# Fitting a minibinder to a winged helix-turn-helix regulator

How does a small helical protein cover a surface rich in leucines and aromatic rings while accommodating the polar side chains among them? That was the problem posed by our target, a winged helix-turn-helix transcriptional regulator from Cyanophyceae. All the structures and binding effects here were computed, with nothing measured.

The target sequence: MPKSSSRVRFPASYLGQLTQLLQLLSDETRLSLVLWLAQGESSVSELCAELKLPQSTVSHHLGLLRLAGLVQSRRQGRQVYYHINQVLWRRMASSFFDHLPEGEVRRLTLDRFVIQELP

The starting binder, 74 residues long: SKKEKKKLREAFAKEFSKFLKELKKEGLEEKIEKALAAVAFLFRFILNSSAGESPEALERYLEAFKEFFKSAKS

Backbone model:
Amino acid sequence: MPKSSSRVRFPASYLGQLTQLLQLLSDETRLSLVLWLAQGESSVSELCAELKLPQSTVSHHLGLLRLAGLVQSRRQGRQVYYHINQVLWRRMASSFFDHLPEGEVRRLTLDRFVIQELP
Amino acid sequence: SKKEKKKLREAFAKEFSKFLKELKKEGLEEKIEKALAAVAFLFRFILNSSAGESPEALERYLEAFKEFFKSAKS
Repeated sequence: MPKSSSRVRFPASYLGQLTQLLQLLSDETRLSLVLWLAQGESSVSELCAELKLPQSTVSHHLGLLRLAGLVQSRRQGRQVYYHINQVLWRRMASSFFDHLPEGEVRRLTLDRFVIQELP
Repeated sequence: SKKEKKKLREAFAKEFSKFLKELKKEGLEEKIEKALAAVAFLFRFILNSSAGESPEALERYLEAFKEFFKSAKS
């Protein structure tokens, strides 16, 4: 018998998204930027100050995140602001949990946490 | 309380990055289930942060991830 999770089927494009997500967020700086932006929009200047990183470094990582669609930017005057792409994140999470097999992974993540409805 | 959330975000980023680094050292069959669990924790942490969850809630998610990480080593 296959394991309890053996019947998981993600669309190929979705598996590509998950792979890209993990590759991008395996860098601690990029993960920190996403986590900071998850709580609210920030300017590049604020991110540099809060993370204590040079602007060239922050801008580089934000560029990679933006090209992947994980964050979005807007210009206001001479400032550039970033925020997480909430629509994409909600869609990825909803699709992931809808396809998550019953079994050990589901028990480890669902039974130990308060489950929040996705916004 | 922004200070508390900042510390929790930094701790999660550190633990998550460490977990992915350790995952590379394991066999492929073990990686798949552990990778899926890691994605679940990531989505929960990101979305709860975006929803304005309390530091206490974020701390619970961080502690649960640490427990998962510890059990995944065995």

The binder's first helix lay against target Leu31, Leu35 and Trp36, while its second met target Trp89, Phe96 and Phe97. Each mutant was made from the best design so far and compared with it.

1. The first mutant had glutamine in place of Glu33, a residue of the binder's second helix with no lasting target contact. Scoring placed its predicted binding far below the starting design, and it was dropped. It could not be positioned reliably on the target, so no contacts explained the cost of removing this charge.

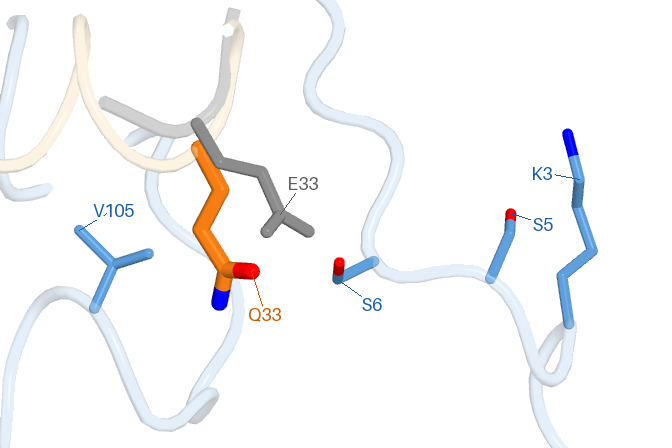
Glutamine (orange) in place of binder Glu33 (gray), with target Lys3, Ser5, Ser6 and Val105 in blue. Throughout, dashed lines are the polar contacts of just the one model drawn; a bond that most other predictions lack is treated as absent in the text.

2. Next came methionine in place of Phe41, whose ring reached from the second helix to target Thr109 and Phe113. The substitution was predicted to harm binding and was discarded. Methionine found no stable partner, and binder Lys6 left target Trp36. Despite some gains elsewhere, a flexible chain seemed a poor replacement for a flat ring.

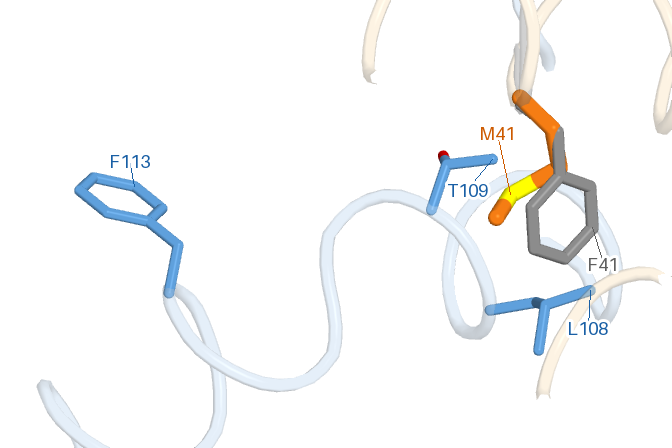
Methionine in place of binder Phe41, with target Leu108, Thr109 and Phe113.

3. Serine in place of Glu29 altered a binder loop residue that had no regular contact with the target. Against the starting design, predicted binding was about equivalent, so glutamate stayed. Serine did not engage the target either, suggesting that this charge mattered little.

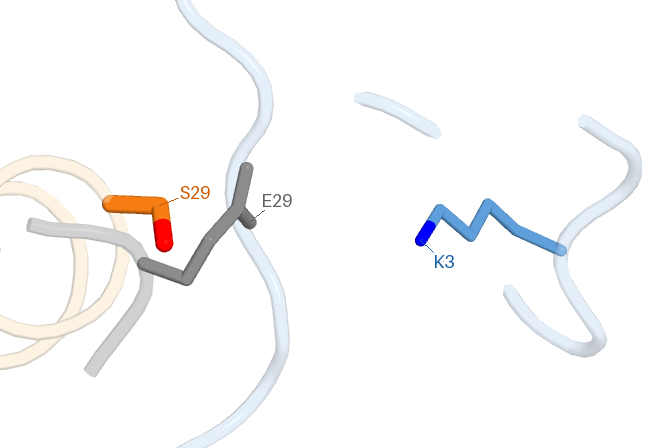
Serine in place of binder Glu29, with target Lys3.

4. This mutant carried methionine in place of Ser50, a second-helix residue whose backbone hydrogen-bonded to that of target Ala38. Predicted binding ranked above the start, making it the best design so far. Methionine lay against target Ala38, Ile84, Gln86 and Arg90, and binder Leu47 gained target Ala93. The long nonpolar chain probably covered surface beyond serine's reach.

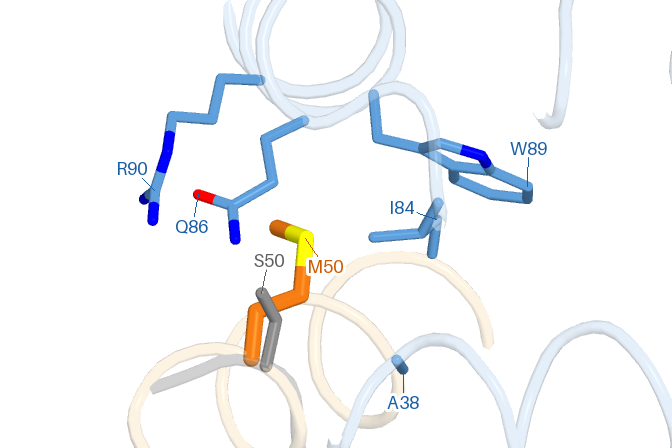
Methionine in place of binder Ser50, with target Ala38, Ile84, Gln86, Trp89 and Arg90.

5. Isoleucine in place of Leu42 reshaped a second-helix side chain that touched target Leu21 and Leu25. The calculation judged it detrimental to binding, and leucine stayed. Isoleucine held only target Leu25, while binder Phe16 lost target Leu22. Branching nearer the backbone apparently spoiled the fit, although the volume was unchanged.

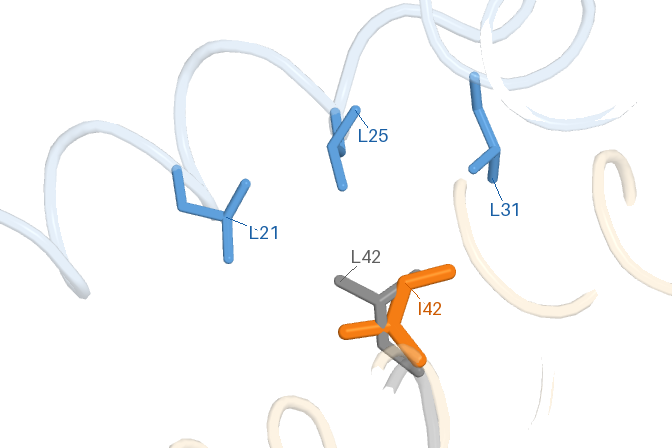
Isoleucine in place of binder Leu42, with target Leu21, Leu25 and Leu31.

6. Next door, isoleucine went in place of Phe43, which sat among target Leu18, Leu21, Trp89, Met92, Ala93, Phe96 and Phe97. Compared with the best design so far, modelled binding was weaker, and the mutant was set aside. Isoleucine lost both target leucines, and the packing of other binder residues shifted. It was probably too short to span this hydrophobic pocket.

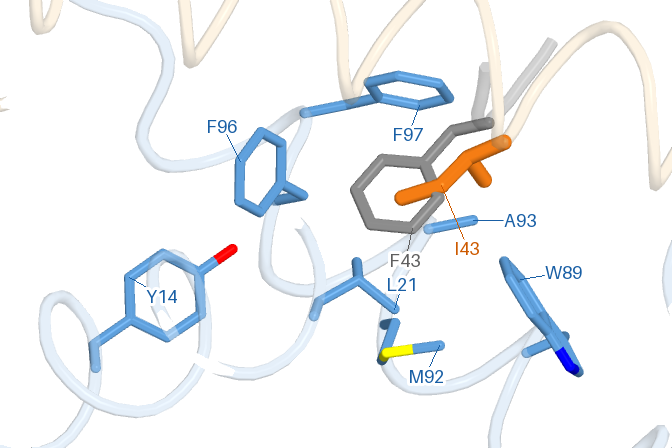
Isoleucine in place of binder Phe43, with target Leu21, Trp89, Met92, Phe96 and Phe97.

7. Here methionine stood in place of each of Lys6, Leu36 and Phe43. The first-helix lysine had touched target Trp36 and formed a salt bridge with target Glu50, the second-helix leucine had met target Phe10 and Phe96, and the phenylalanine had filled its pocket. Predicted binding fell below the best design so far, so none was kept. Much of the packing survived, but the salt bridge vanished and binder Met43 missed target Leu18 and Leu21. Either loss could have contributed.

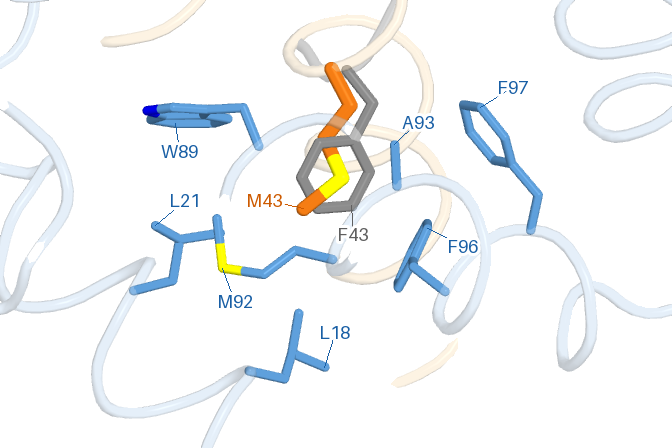
Methionine in place of binder Phe43, with target Leu18, Leu21, Trp89, Phe96 and Phe97.

8. Threonine in place of Ser17 added a methyl group where the first helix met target Glu28. It was predicted to benefit binding and was carried forward. Threonine touched target Ser26 and Leu31 as well as Glu28, although binder Leu42 lost target Leu21. The methyl plausibly filled a small gap, while the hydroxyl still suited the partly polar surroundings.

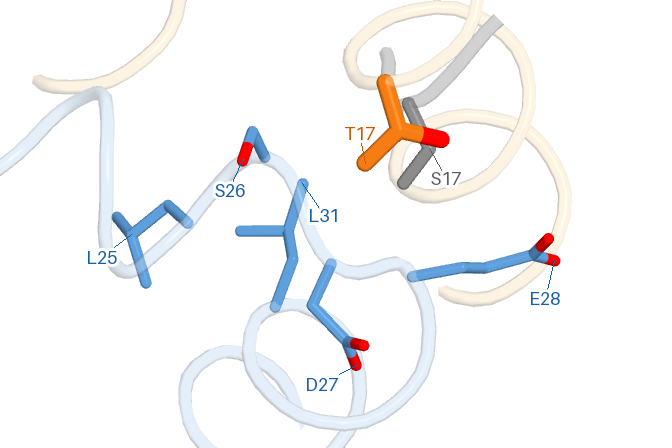
Threonine in place of binder Ser17, with target Ser26, Glu28 and Leu31.

9. In the second helix, threonine went in place of Arg44, which rested on target Ile115. Against the best design so far, computed binding was about the same, and the mutant was not adopted. Threonine only grazed target Phe97, Ile115, Gln116 and Leu118, so arginine's length and charge apparently added little.

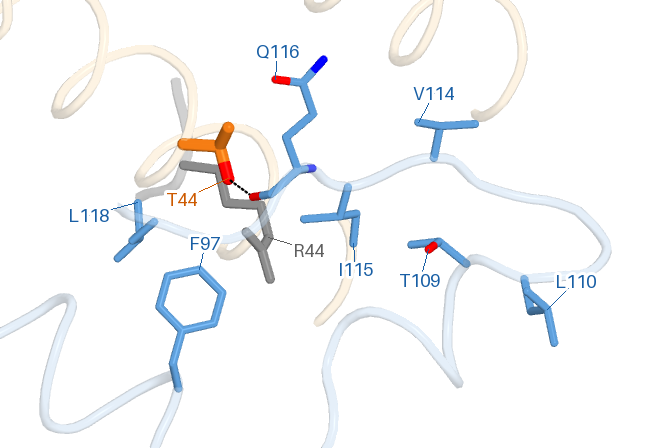
Threonine in place of binder Arg44, with target Phe97, Ile115, Gln116 and Leu118.

10. This mutant combined serine in place of Thr17, glutamine in place of Glu33 and glutamate in place of Leu47. The threonine had touched target Ser26, Glu28 and Leu31, binder Glu33 by now formed a salt bridge with target Arg7, and the second-helix leucine met target Arg90 and Ala93. Predicted binding ranked far below the best design so far, and the set was dropped. Binder Ser17 kept only target Glu28, binder Glu47 kept only target Ala93, and the glutamine hydrogen-bonded to the backbone of target Ser6. The first mutant made the loss of binder Glu33 a likely contributor.

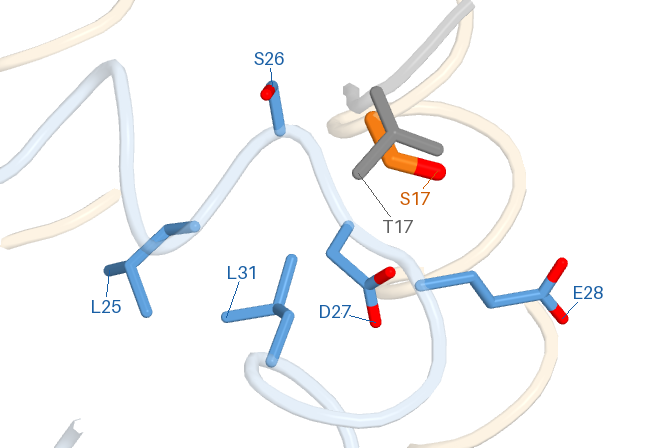
Serine in place of binder Thr17, with target Ser26, Glu28 and Leu31.

11. Phenylalanine in place of Leu28 came with threonine in place of Arg44 and glutamate in place of Leu47. Binder Leu28, in a loop, had no lasting partner; the arginine touched target Ile115, and the other leucine target Arg90 and Ala93. The combination was predicted to help binding, and all three were carried forward. The new ring lay on target Thr19, Leu22 and Gln23, while threonine brushed target Phe97 and glutamate kept target Ala93. Binder Val39 and Leu42 also gained contacts. The ring's added coverage offered a plausible reason, but no mutant isolated it.

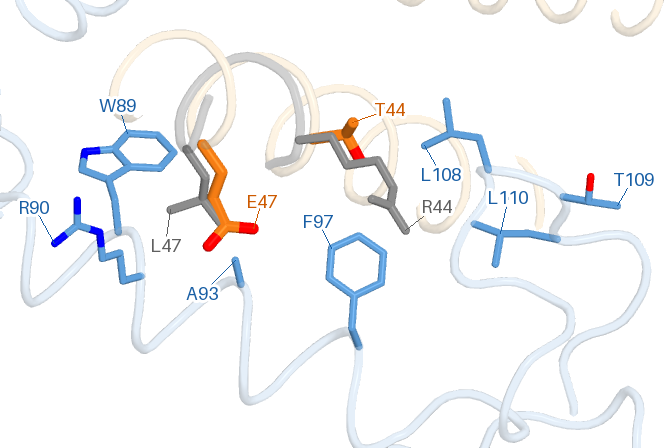
Threonine in place of binder Arg44 and glutamate in place of binder Leu47, with target Arg90, Ala93 and Phe97.

12. Methionine in place of Val39 lengthened a second-helix residue nestled against target Leu18, Leu22 and Phe96. Relative to the best design so far, expected binding was weaker, so valine stayed. Methionine traded target Leu18 for Leu21, while binder Leu42 lost target Leu21 and Trp89. The longer chain may have crowded its own neighbor.

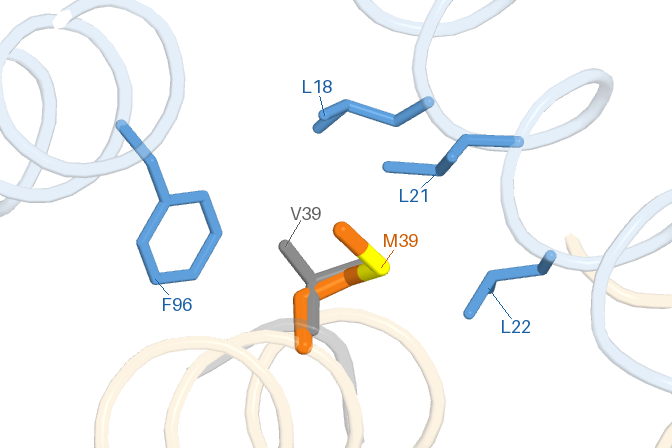
Methionine in place of binder Val39, with target Leu18, Leu21, Leu22 and Phe96.

13. Valine went in place of Phe41, which at this stage leaned on target Leu108. Scoring put predicted binding below the best design so far, and the ring was retained. Like methionine before it, valine made no persistent target contact, in this case probably for lack of reach.

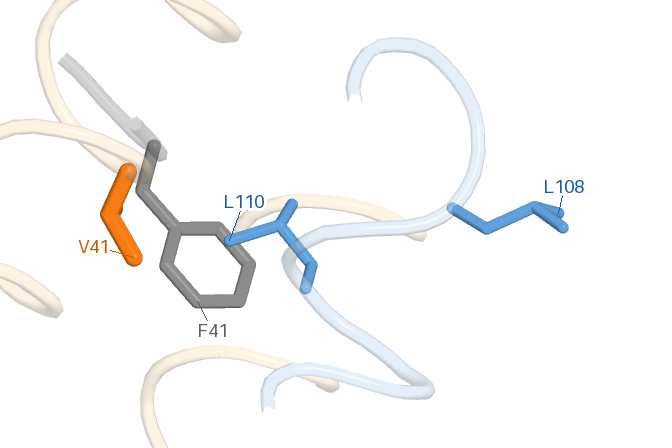
Valine in place of binder Phe41, with target Leu108 and Leu110.

14. Asparagine in place of Lys21 changed a first-helix residue that only skimmed target Ser26. It was predicted to be roughly neutral for binding and was not kept. Asparagine hydrogen-bonded to that serine's backbone, and binder Lys24 also bonded to the serine. Such bonds may have done little more than replace bonds to water.

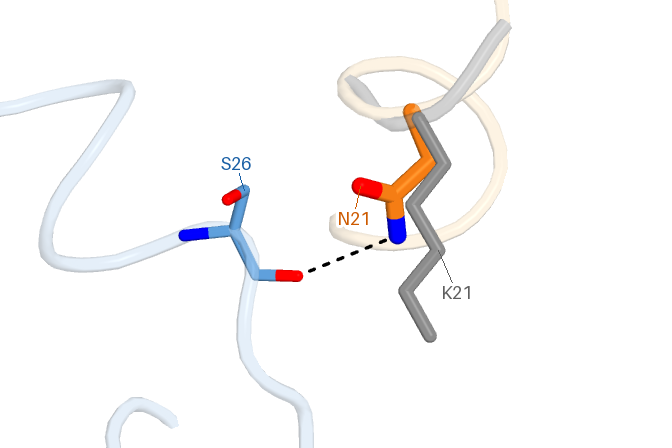
Asparagine in place of binder Lys21, with target Ser26.

15. This mutant had histidine in place of Ala13, glutamine in place of Thr17 and valine in place of Ala64. The first two original residues shared target Leu31, the threonine also met target Ser26 and Glu28, and the third-helix alanine grazed target Leu108. Against the best design so far, predicted binding was weaker, and all were discarded. Histidine touched target Glu28, Leu31, Ser32 and Leu35, hydrogen-bonding to the glutamate's backbone, but glutamine kept only target Glu28 and valine had no stable contact. Binder Phe16 lost target Leu22, hinting that extra bulk disturbed the first helix.

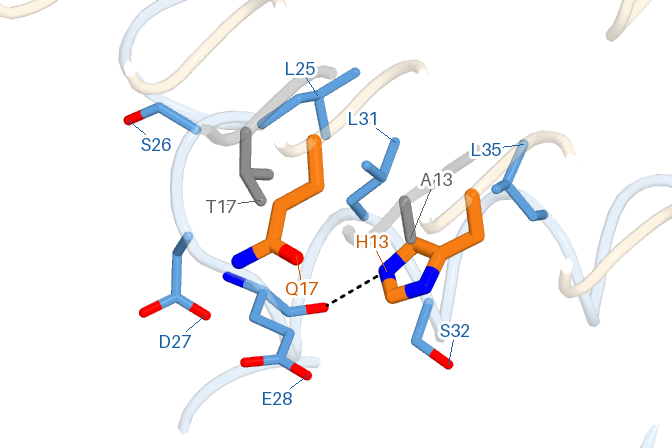
Glutamine in place of binder Thr17 and histidine in place of binder Ala13, with target Glu28, Leu31, Ser32 and Leu35.

16. Serine in place of Lys21 accompanied tryptophan in place of Ala37 and tyrosine in place of Leu42. The lysine had skimmed target Ser26, the second-helix alanine had no regular partner, and the leucine touched target Leu21, Leu25 and Trp89. Computed binding ranked far below the best design so far, and the mutant was dropped. No trustworthy arrangement of the complex emerged. Forcing a larger, hydroxyl-bearing ring among nonpolar residues was one possible cause, but the substitutions could not be separated.

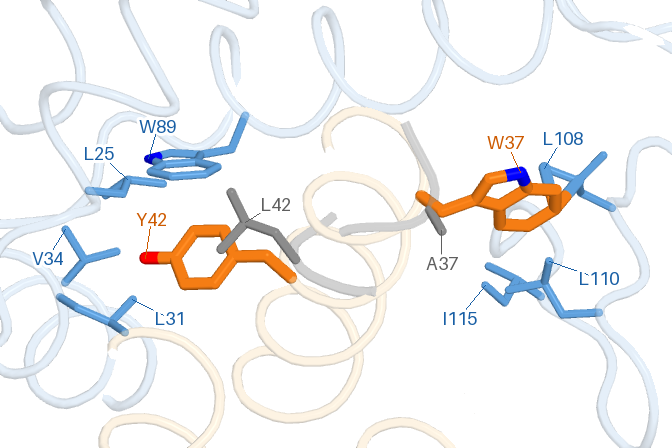
Tyrosine in place of binder Leu42 and tryptophan in place of binder Ala37, with target Leu25, Trp89 and Leu108.

17. Histidine in place of Phe41 revisited the contact with target Leu108. The predicted effect on binding was about neutral, and phenylalanine stayed. Histidine merely brushed target Ile115. Since methionine and valine had both fared worse than phenylalanine, a flat ring seemed to matter here, though the contacts did not show why.

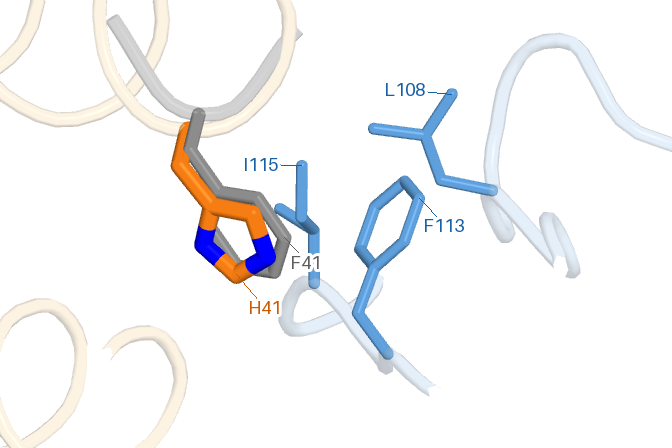
Histidine in place of binder Phe41, with target Leu108, Phe113 and Ile115.

18. Valine went in place of Ser49, a second-helix residue in glancing contact with target Ala38 and Gln39. Beside the best design so far, modelled binding was about equivalent, so serine remained. Valine settled against both residues, but binder Phe12 lost target Leu35, perhaps cancelling the gain.

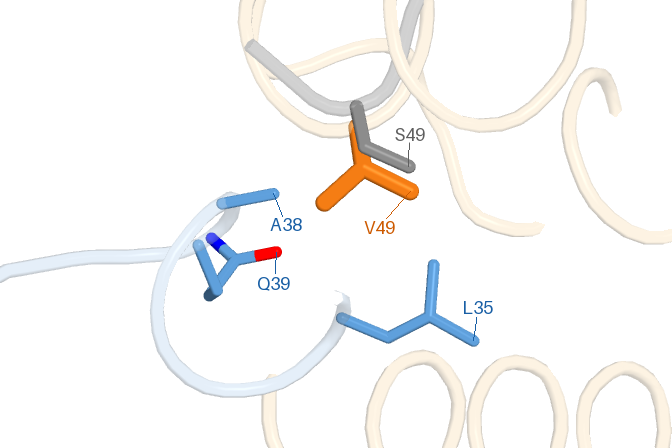
Valine in place of binder Ser49, with target Leu35, Ala38 and Gln39.

19. Asparagine in place of Phe28 came with glutamate in place of Ala40 and tyrosine in place of Phe45. The loop phenylalanine had covered target Thr19, Leu22 and Gln23; in the second helix, the alanine met target Phe96 and Phe97, and the other phenylalanine target Leu35. Predicted binding ranked below the best design so far, and none was kept. Asparagine lost the loop's contacts, while glutamate and tyrosine kept their partners, glutamate adding target Leu108. Removing the ring or setting a charge against nonpolar surface could each have hurt.

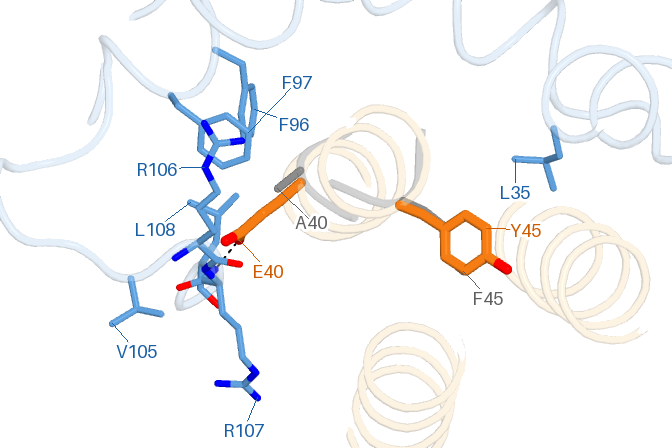
Glutamate in place of binder Ala40 and tyrosine in place of binder Phe45, with target Leu35, Phe96, Phe97 and Leu108.

The best design overall was mutant 11, which differed from the start by carrying Thr17, Phe28, Thr44, Glu47 and Met50. Its predicted binding was far better than the starting design's, and its interface was modelled with confidence.

Its sequence: SKKEKKKLREAFAKEFTKFLKELKKEGFEEKIEKALAAVAFLFTFIENSMAGESPEALERYLEAFKEFFKSAKS

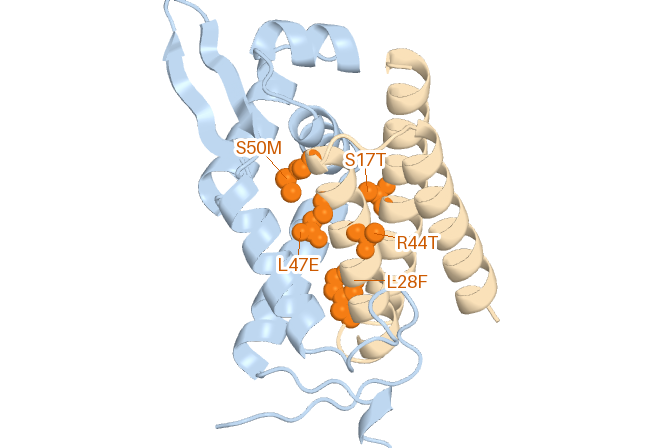
The final complex, with the target pale blue, the binder pale orange and the substituted side chains as orange spheres.

So what did this target want? The predictions favored a closely fitted hydrophobic face on the binder's second helix: phenylalanine at 43 to span from target Leu21 to Trp89 and Phe96, leucine at 42, compact valine at 39 and a flat ring at 41. Around that core, they favored a long nonpolar methionine at binder position 50 and a small, branched threonine at 17. Phenylalanine at binder position 28, alanine at 13 and 40, and lysine at 6 opposite target Glu50 also appeared useful, though only on evidence from combined substitutions.

The predictions argued against neutralizing binder Glu33 and against reshaping the core with side chains that were simply hydrophobic, regardless of fit. Extra contacts at binder positions 21 and 49 brought no clear benefit. The favored designs covered more of the target while leaving the core side chains as they were.